# Antibody Fv designs against a Zymoseptoria tritici CFEM protein

The target was the extracellular membrane CFEM domain-containing protein of Zymoseptoria tritici.

Target sequence: MHLKNYLLVAAATVLGAVDARARVRCESALTPDATMRTVCWPNGGYTDLNDGKNCCIGDGHVGDFFKKCAAQKHGKIVGIQPNTCP

Starting Fv, numbered sequentially along each chain: VH: QVQLVQSGAEVKETGESLNISCKVSGNSFTYHFISWVRQMPGNGLEWMGRIFIGNSDTNYRPSFQGHVTISADKSTSTAYLQWRSLKASDTAMYYCARFPPIPPPPGSGEDDQDIWGQGTMVTVSS VL: EIVMTQSPLTLPVTPGAPASISCRSSQSLLEGDIYIFVDWYLQKPGQSPQLLIYLDSYRFSGVPDRFSGSGSGTDFTLKISRVEAEDVGVYYCMQLLLYPDFGQGTRLEIK

Co-folded model of the target and the binder:
Amino acid sequence: MHLKNYLLVAAATVLGAVDARARVRCESALTPDATMRTVCWPNGGYTDLNDGKNCCIGDGHVGDFFKKCAAQKHGKIVGIQPNTCP
Amino acid sequence: QVQLVQSGAEVKETGESLNISCKVSGNSFTYHFISWVRQMPGNGLEWMGRIFIGNSDTNYRPSFQGHVTISADKSTSTAYLQWRSLKASDTAMYYCARFPPIPPPPGSGEDDQDIWGQGTMVTVSS
Amino acid sequence: EIVMTQSPLTLPVTPGAPASISCRSSQSLLEGDIYIFVDWYLQKPGQSPQLLIYLDSYRFSGVPDRFSGSGSGTDFTLKISRVEAEDVGVYYCMQLLLYPDFGQGTRLEIK
């Protein structure tokens, strides 16, 4: 799964209803809850029901999640699992 | 509305065990980082540790590691703070809190709220 | 561990007067573009703490606009433009980097 392909899908869905949410994770020098507070929640994401290190976020916001994650010290995208969050 | 309801006050002797509880009520079951915060008599707030209820992932302030156990029961949406052997210095008010505030999932019907339990006073006599 | 140092520790204020509480972090664990954000809590007598300001300057829902927060580097400030009787209590700053660290508290009193 390429992040660029996901971003193109997210851009297309901004014009219509968004009915899918990706499970994404950003690892950084911060604790998981600090990461959620700065990378996930401000972009309209919510914390994965079963793992507090994962963000559930609408397809149209995955790009913003990626940008915020890259801005964190040692920030890196660890995983992207489309259509796996309710 | 999401609420954190703590178990009642405890009066104990040194060396006894204790388990106090923090029940999350309402619809927002699994989105909680639940922290325990100690407030010793006449003193300020001190974060002890936290748990993510969804998978019981825990983190402790190093000074509390090994002195208390934080756990959760996902089926009852309840977090716990446990001592195996109480000390007189454990006398304090203990709060659980959803900490920091967590935005709710879209369509869940929940508000973004700052949520603290009412506190559990623990008194340990020697 | 980051030590959050508040001043003053006790703040007697005449009703209607402004108040200012400062909070200083002992160090920055971060370099570059990452900011340390501070939240402010109020614990009214006999109550649990309640959030006033988060992320340095955003008022939490329902908090009056007489409360404002600001921060720069390691120095953070909570201001109350006009103190009211209901503002009595202990104010804590808190930062969340590795572990949440609260300041020691500032007791606001009406004189």
């Amino acid at each position: 799964m390429h992040l660029k392909n996901y971003l193109l899908v997210a851009a297309a869905t901004v014009l219509g209803a968004v009915d899918a949410r990706a499970r994404v994770r950003c690892e950084s020098a911060l604790t998981p809850d600090a990461t959620m507070r700065t990378v996930c929640w401000p972009n309209g994401g919510y914390t994965d029901l079963n793992d507090g290190k994962n963000c559930c976020i609408g397809d149209g916001h995955v790009g913003d999640f990626f940008k915020k994650c890259a801005a964190q010290k040692h920030g890196k995208i660890v995983g992207i699992q489309p259509n796996t969050c309710p | 509305q999401v609420q954190l309801v703590q178990s009642g006050a405890e009066v104990k002797e040194t060396g006894e065990s204790l388990n106090i509880s923090c029940k999350v009520s309402g619809n927002s079951f699994t989105y909680h980082f639940i922290s325990w915060v100690r407030q010793m008599p006449g003193n300020g707030l001190e974060w002890m540790g936290r748990i993510f209820i969804g998978n019981s992932d825990t983190n402790y302030r190093p000074s509390f590691q090994g002195h208390v156990t934080i756990s959760a029961d996902k089926s009852t949406s309840t977090a716990y703070l446990q001592w195996r052997s109480l000390k007189a210095s454990d006398t304090a008010m203990y709060y659980c809190a959803r900490f920091p505030p967590i935005p709710p999932p879209p369509g869940s019907g929940e508000d973004d709220q700052d949520i603290w339990g009412q506190g559990t006073m623990v008194t340990v006599s020697s | 561990e980051i030590v959050m140092t508040q001043s003053p520790l006790t703040l007697p204020v005449t009703p209607g007067a402004p108040a200012s509480i400062s909070c200083r972090s002992s160090q920055s664990l971060l370099e570059g573009d990452i900011y340390i954000f501070v939240d402010w809590y109020l614990q009214k007598p006999g109550q649990s703490p309640q959030l006033l300001i988060y992320l340095d300057s955003y008022r939490f829902s329902g908090v009056p606009d007489r409360f404002s927060g600001s921060g720069s580097g390691t120095d953070f400030t909570l201001k109350i433009s006009r103190v009211e009787a209901e503002d009595v209590g202990v104010y804590y700053c808190m930062q969340l980097l590795l572990y949440p660290d609260f300041g020691q508290g500032t007791r606001l009193e009406i004189k």

All structures and effects reported here came from computational prediction rather than measurement.

## Design 1

VL Tyr35Asp increased predicted affinity. The starting Fv had no reliable pose, whereas this design docked with the new CDR-L1 carboxylate forming a salt bridge to target Lys68. That charge pairing, unavailable to tyrosine, probably helped anchor it. This became the current lead.

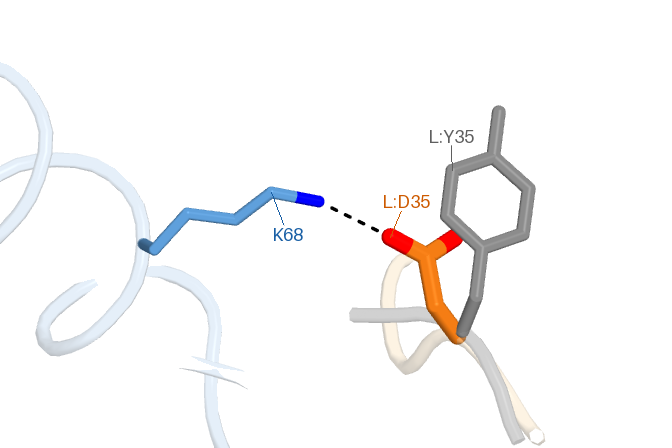
VL Tyr35Asp near target Lys68, with the old binder overlaid on the new pose (old side chain gray, new orange, target residues blue). The close-ups each come from a single predicted structure, whose polar contacts are dashed; the description keeps to bonds found in a majority of the models.

## Design 2

VH Gly54Glu + Pro103Asp was disfavored by the calculation and left the pose uncertain. VH Gly54 had grazed target Leu49 and Asn50, and VH Pro103 had rested on target Trp41. Acids may have suited these uncharged neighbors poorly, though neither replacement was tested alone.

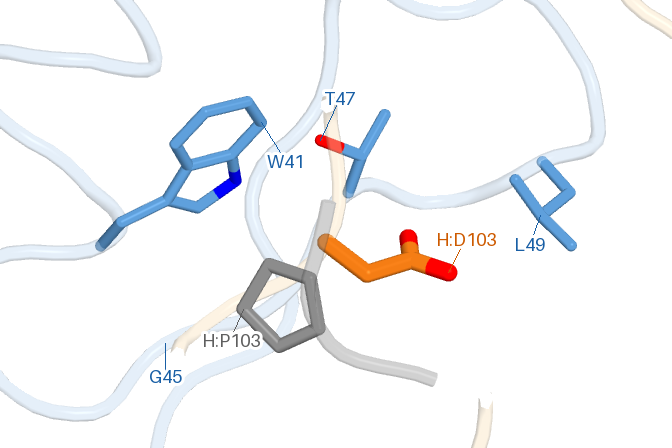
VH Pro103Asp with target Trp41, Gly45, Thr47 and Leu49.

## Design 3

Predicted affinity decreased with VH Phe52Arg, and no dependable pose remained. The CDR-H2 phenylalanine had lain against target Thr47 and the Leu49–Gly52 stretch. Despite nearby target Asp51, a flexible cation apparently could not substitute for the ring.

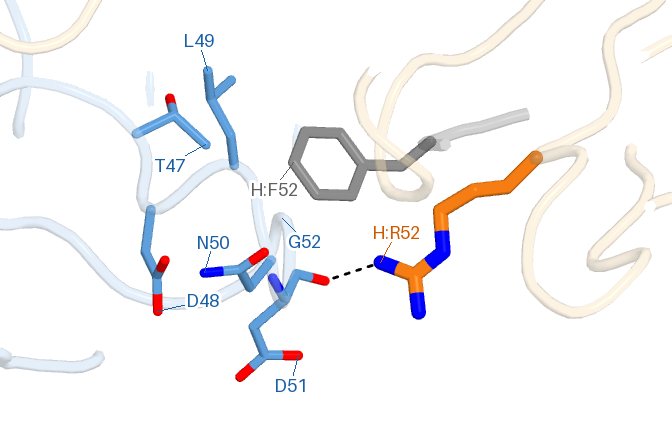
VH Phe52Arg beside the target loop from Thr47 to Gly52.

## Design 4

VH Phe33Met + Phe52Tyr was predicted to be tolerated, without displacing the current lead. VH position 33 gave up only marginal contacts. In a shifted pose, VH Tyr52 still covered target Leu49, Asp51 and Gly52, consistent with an aromatic ring suiting this loop. VH Asn55 gained a hydrogen bond to the target Asn50 backbone.

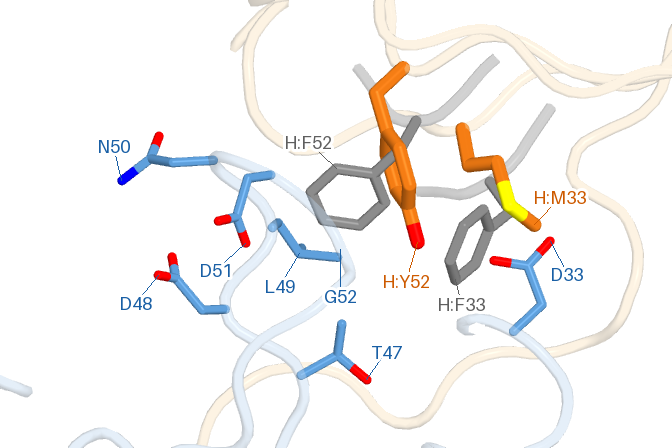
VH Phe33Met + Phe52Tyr with target Asp33 and Thr47 through Gly52.

## Design 5

VH Arg50Gly + Pro105Ser was predicted to be severely damaging. VH Arg50 had formed a salt bridge with target Asp33, and VH Pro105 had leaned on target Tyr46. With both side chains shortened, the Fv could not be placed reliably.

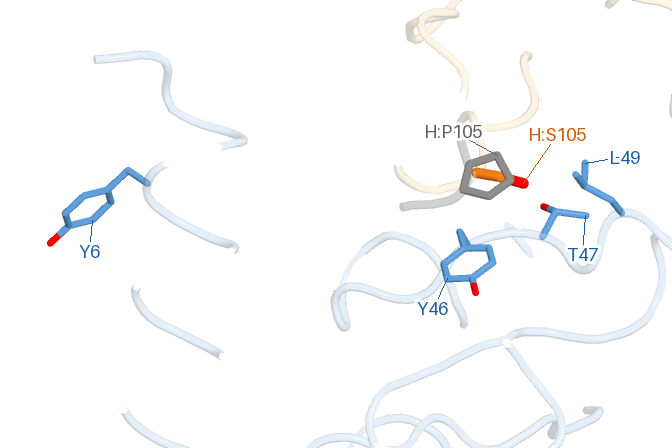
VH Pro105Ser with target Tyr6, Tyr46, Thr47 and Leu49.

## Design 6

VH Arg50Gly alone sharply decreased predicted affinity, again leaving no credible pose. It was therefore sufficient to account for the previous loss. Glycine offered target Asp33 neither a charge nor a polar side chain, and may also have loosened CDR-H2.

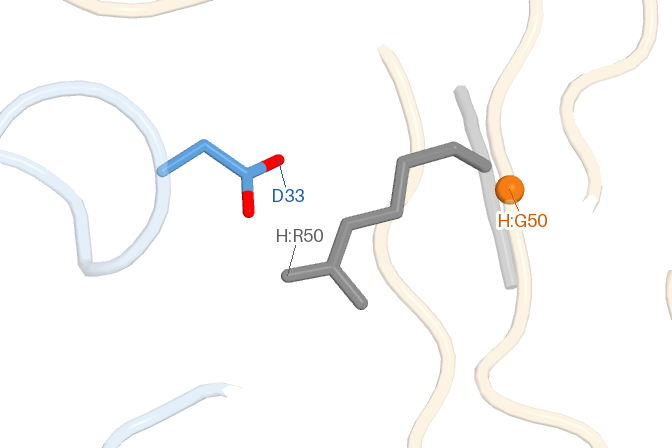
VH Arg50Gly near target Asp33.

## Design 7

VH Tyr31Lys + Asn59His + Pro101Leu + Pro105Met left predicted affinity essentially unchanged. The pose moved, but VH Lys31 preserved contact with target Leu49, and VH Leu101 remained at the edge of target Trp41. VH His59 met target Thr31, while VH Met105 kept target Tyr46 and reached Pro86. The added packing brought no net gain, so the current lead stood.

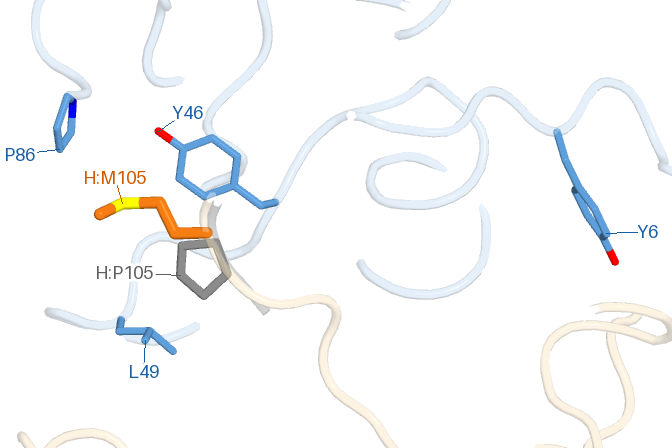
VH Pro105Met with target Tyr6, Tyr46, Leu49 and Pro86.

## Design 8

The calculation was indifferent to VL Asp33Val, which was not retained. The aspartate had only brushed target Ala71, and valine added equally faint contacts with target Leu30 and Gln72. This side chain seemed too peripheral for its charge to matter.

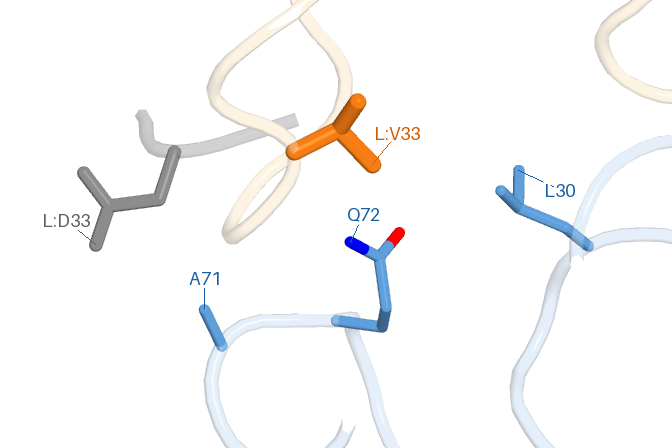
VL Asp33Val with target Leu30, Ala71 and Gln72.

## Design 9

VL Asp39Thr + Leu96Phe was strongly disfavored by the calculation, with no convincing pose. Both positions had engaged one target helix: VL Asp39 through a salt bridge to Arg37, and VL Leu96 by packing against Asp33, Ala34 and Arg37. Lost charge pairing, crowding by the ring, or both could have been responsible.

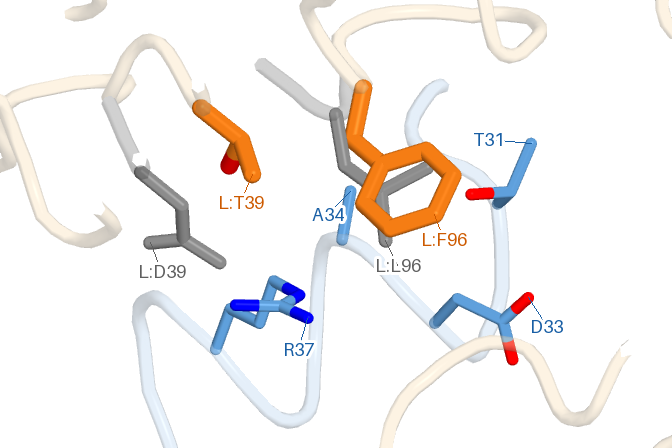
VL Asp39Thr + Leu96Phe with target Thr31, Asp33, Ala34 and Arg37.

## Design 10

Predicted affinity decreased steeply for VH Asp57Asn + VL Asp33Gly, and the pose became unreliable. The aspartates had made only glancing contacts, with target Lys53 and Ala71 respectively, which did not explain so large an effect. Weaker attraction to the lysine or a more flexible CDR-L1 remained possibilities.

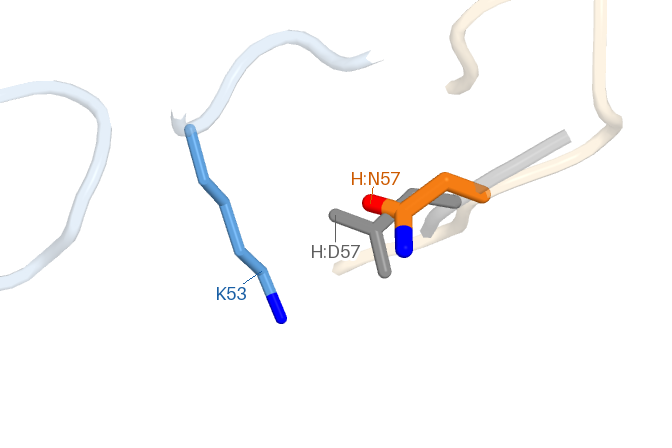
VH Asp57Asn near target Lys53, with the variant overlaid on the earlier design's pose.

## Design 11

VH Pro106Tyr + VL Ile34Val was predicted to be advantageous and became the current lead. VH Pro106 had contacted target Tyr6. In a shifted pose, the tyrosine instead packed against target Trp41 and hydrogen-bonded to Thr47 through its backbone, using an amide hydrogen that proline lacks.

VL Val34 settled against target Thr38 and Gln72, where isoleucine had made only slight contacts nearby. VL Leu55 also reached target Trp41, while VH Phe52 left target Leu49 and Gly52. Neither replacement could be credited separately.

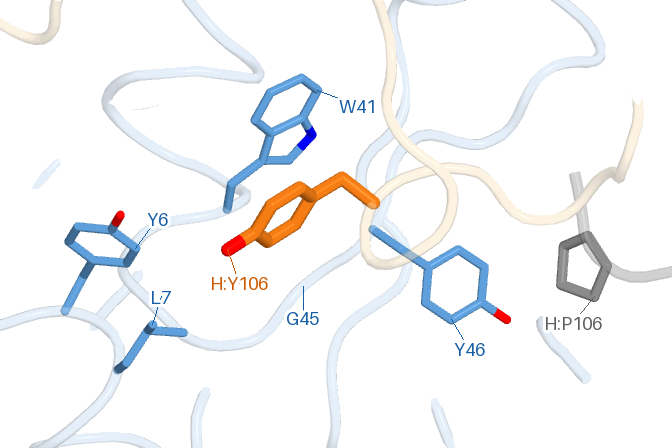
VH Pro106Tyr with target Tyr6, Leu7, Trp41, Gly45 and Tyr46, the old binder overlaid on the new pose.

## Design 12

VH Phe33Tyr + Pro100Leu + Ile102Thr + VL Pro100Val greatly increased predicted affinity, and all four were carried forward. VH Leu100 exchanged proline's contact with target Asp33 for packing on Trp41 and a backbone hydrogen bond to Arg37. VH Tyr33, previously peripheral, took up target Asp33. VH Thr102 kept isoleucine's contact with target Leu49 and added a hydrogen bond to the Thr47 backbone. VL position 100 stayed clear of the target.

As the pose shifted, VH Arg50 and the VH Pro101 backbone gained hydrogen bonds to target Thr31 and Thr47 respectively, while VH Tyr106 left target Trp41. This combination of nonpolar packing and new hydrogen bonds plausibly explained the gain.

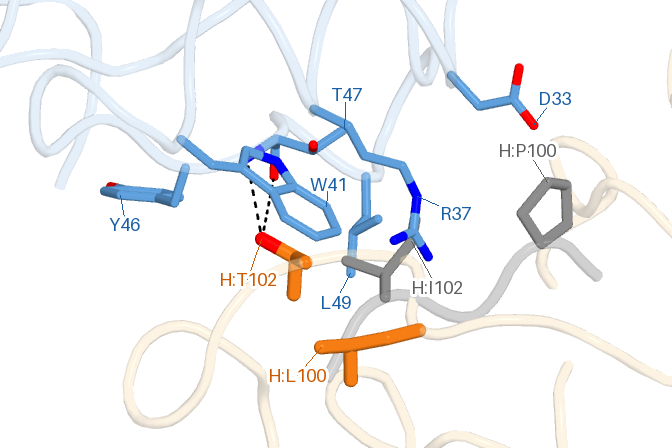
VH Pro100Leu + Ile102Thr with target Asp33, Arg37, Trp41, Tyr46, Thr47 and Leu49.

## Design 13

VH Tyr31Gly + VL Gly32Thr + Asp35Gly + Leu97Tyr was predicted to be highly damaging. The salt bridge from VL Asp35 to target Lys68 disappeared, as did the packing of VH Tyr31 on target Leu49. The pose moved, separating VH Leu100 from target Trp41. A backbone hydrogen bond from VH Gly31 to target Thr47 and packing of VL Tyr97 on target Leu30 evidently did not compensate.

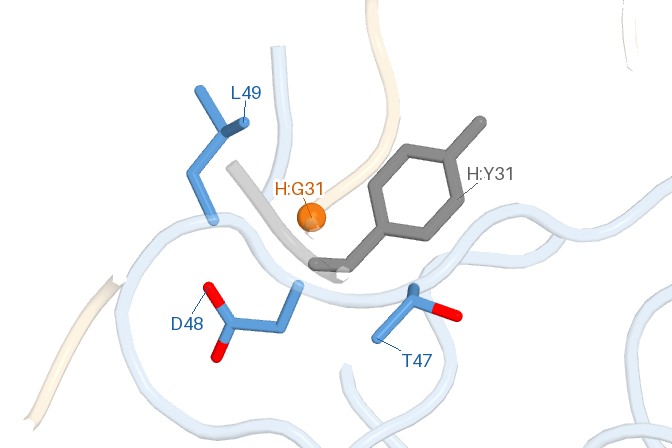
VH Tyr31Gly with target Thr47, Asp48 and Leu49, the old binder overlaid on the new pose.

## Design 14

Predicted affinity held steady with VH Pro101Leu + VL Gly32Asp, and the current lead was kept. VH position 101 hydrogen-bonded to target Thr47 through its backbone with either side chain, which probably explained the tolerance. VL position 32 lost only a faint contact with target Ala71.

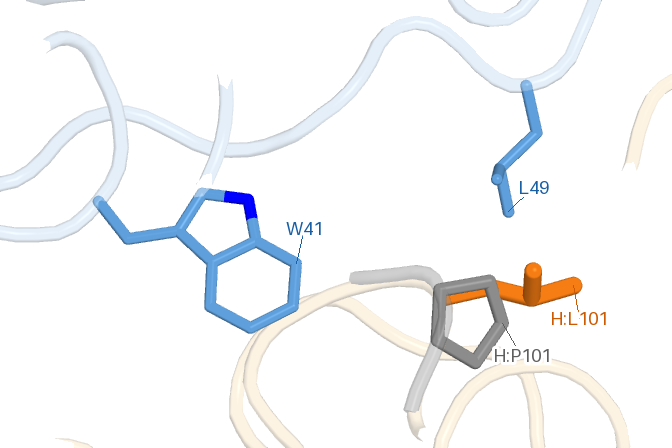
VH Pro101Leu with target Trp41 and Leu49.

## Design 15

The calculation heavily disfavored VH Phe52Val + Phe99Leu + Leu100Gly + VL Phe37Gln, yielding no trustworthy pose. VH Leu100 had packed against target Trp41, and VL Phe37 against target Pro42, while the two VH phenylalanines had been marginal contacts. Stripping so much hydrophobic bulk at once was a likely cause.

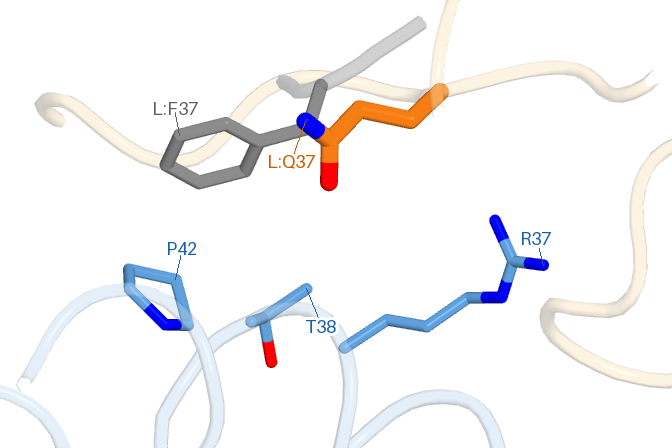
VL Phe37Gln with target Arg37, Thr38 and Pro42.

## Design 16

VH Arg50Gln + VL Asp33Pro + Phe37Tyr + Leu96His was predicted to be tolerated but was not adopted. VH Gln50 lost the salt bridge to target Asp33 and the hydrogen bond to Thr31, so neither was indispensable here. Gains may have offset this: VL His96 preserved leucine's packing and hydrogen-bonded to target Arg37, while VL Tyr37 covered target Thr38 as well as Pro42. VL Pro33 remained peripheral.

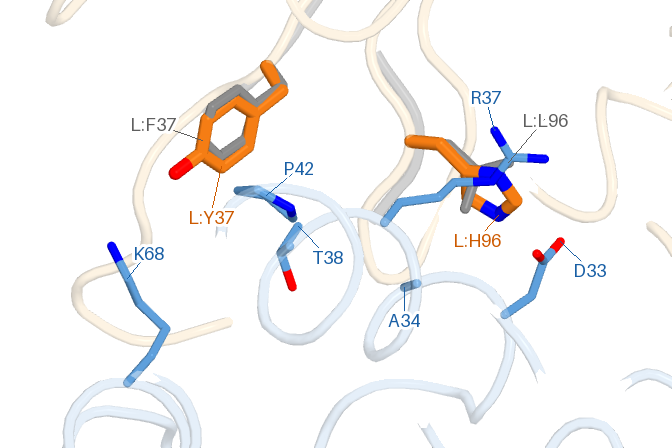
VL Phe37Tyr + Leu96His with target Asp33, Ala34, Arg37, Thr38, Pro42 and Lys68.

## Design 17

VH Arg50Lys + Thr102Trp caused a large decrease in predicted affinity and an unresolved pose. Lysine kept the charge but may not have spanned target Thr31 and Asp33 as arginine had. Tryptophan removed the hydroxyl suited to bonding with the target Thr47 backbone and possibly crowded that loop. The two effects were not separated.

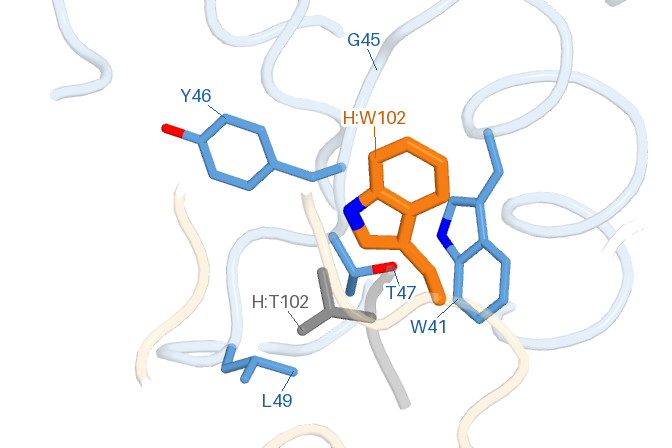
VH Thr102Trp with target Trp41, Gly45, Tyr46, Thr47 and Leu49, the variant overlaid on the earlier design's pose.

## Design 18

VH Gly107Pro + VL Leu97Gly was favored by the calculation, and both replacements were kept. VH Gly107 had made no consistent contact, whereas proline packed against target Tyr46 and Pro86 and may have stiffened CDR-H3. VH Tyr106 also gained a hydrogen bond to the target Leu49 backbone. VL Leu97 had only skimmed the target, so shortening it sacrificed little contact. The individual contributions remained unknown.

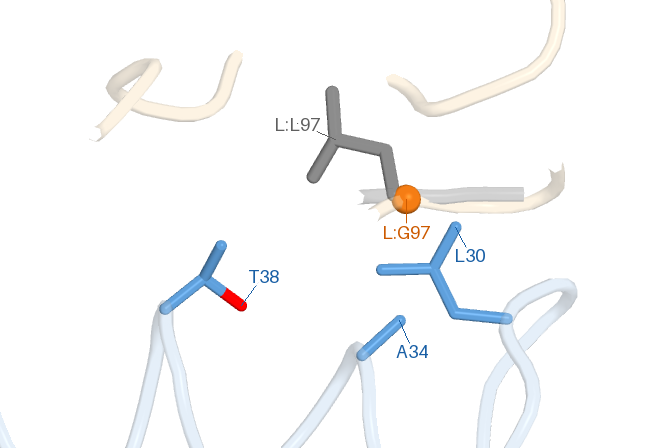
VL Leu97Gly with target Leu30, Ala34 and Thr38.

## Final design and target preferences

Design 18 was the best overall, with a confidently modeled interface and far higher predicted affinity than the start. It carried VH Phe33Tyr + Pro100Leu + Ile102Thr + Pro106Tyr + Gly107Pro and VL Ile34Val + Tyr35Asp + Leu97Gly + Pro100Val.

Final sequence: VH: QVQLVQSGAEVKETGESLNISCKVSGNSFTYHYISWVRQMPGNGLEWMGRIFIGNSDTNYRPSFQGHVTISADKSTSTAYLQWRSLKASDTAMYYCARFLPTPPPYPSGEDDQDIWGQGTMVTVSS VL: EIVMTQSPLTLPVTPGAPASISCRSSQSLLEGDVDIFVDWYLQKPGQSPQLLIYLDSYRFSGVPDRFSGSGSGTDFTLKISRVEAEDVGVYYCMQLGLYVDFGQGTRLEIK

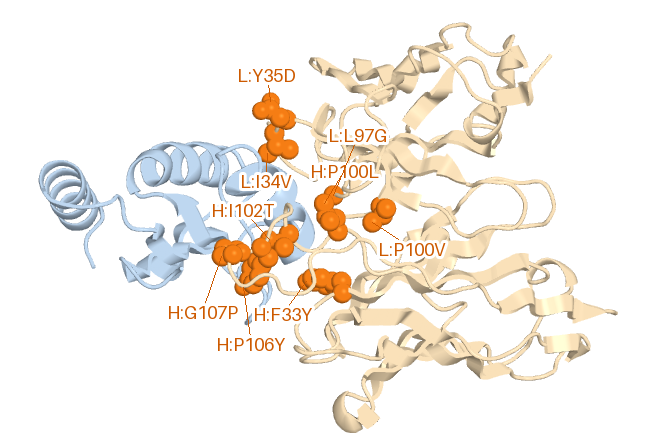
The final complex, with the target pale blue, the binder pale orange and side chains differing from the start as orange spheres.

The predictions favored complementary charges against the target's helices: VL Asp35 facing Lys68, VL Asp39 facing Arg37, and VH Arg50 facing Asp33. Glutamine could stand in for that arginine alongside other replacements.

On the target's nonpolar surface, they favored hydrophobic or ring-bearing side chains: VH Leu100 and Pro103 with VL Leu55 on Trp41, VH Tyr106 and Pro107 on Tyr46, and an aromatic at VL position 37 on Pro42. The target's Thr47–Leu49 loop suited hydrogen bonding through the small, polar VH Thr102 and the VH Pro101 backbone. VL position 96 accepted leucine or histidine.

The predictions argued against glycine at VH position 50 and arginine at VH position 52, where aromatics fared better. Less certainly, since these came in combinations, they disfavored removing VL Asp35, VL Asp39 or VH Asp57, shrinking VH Leu100, or placing an acid at VH position 103 or a bulky ring at VH position 102.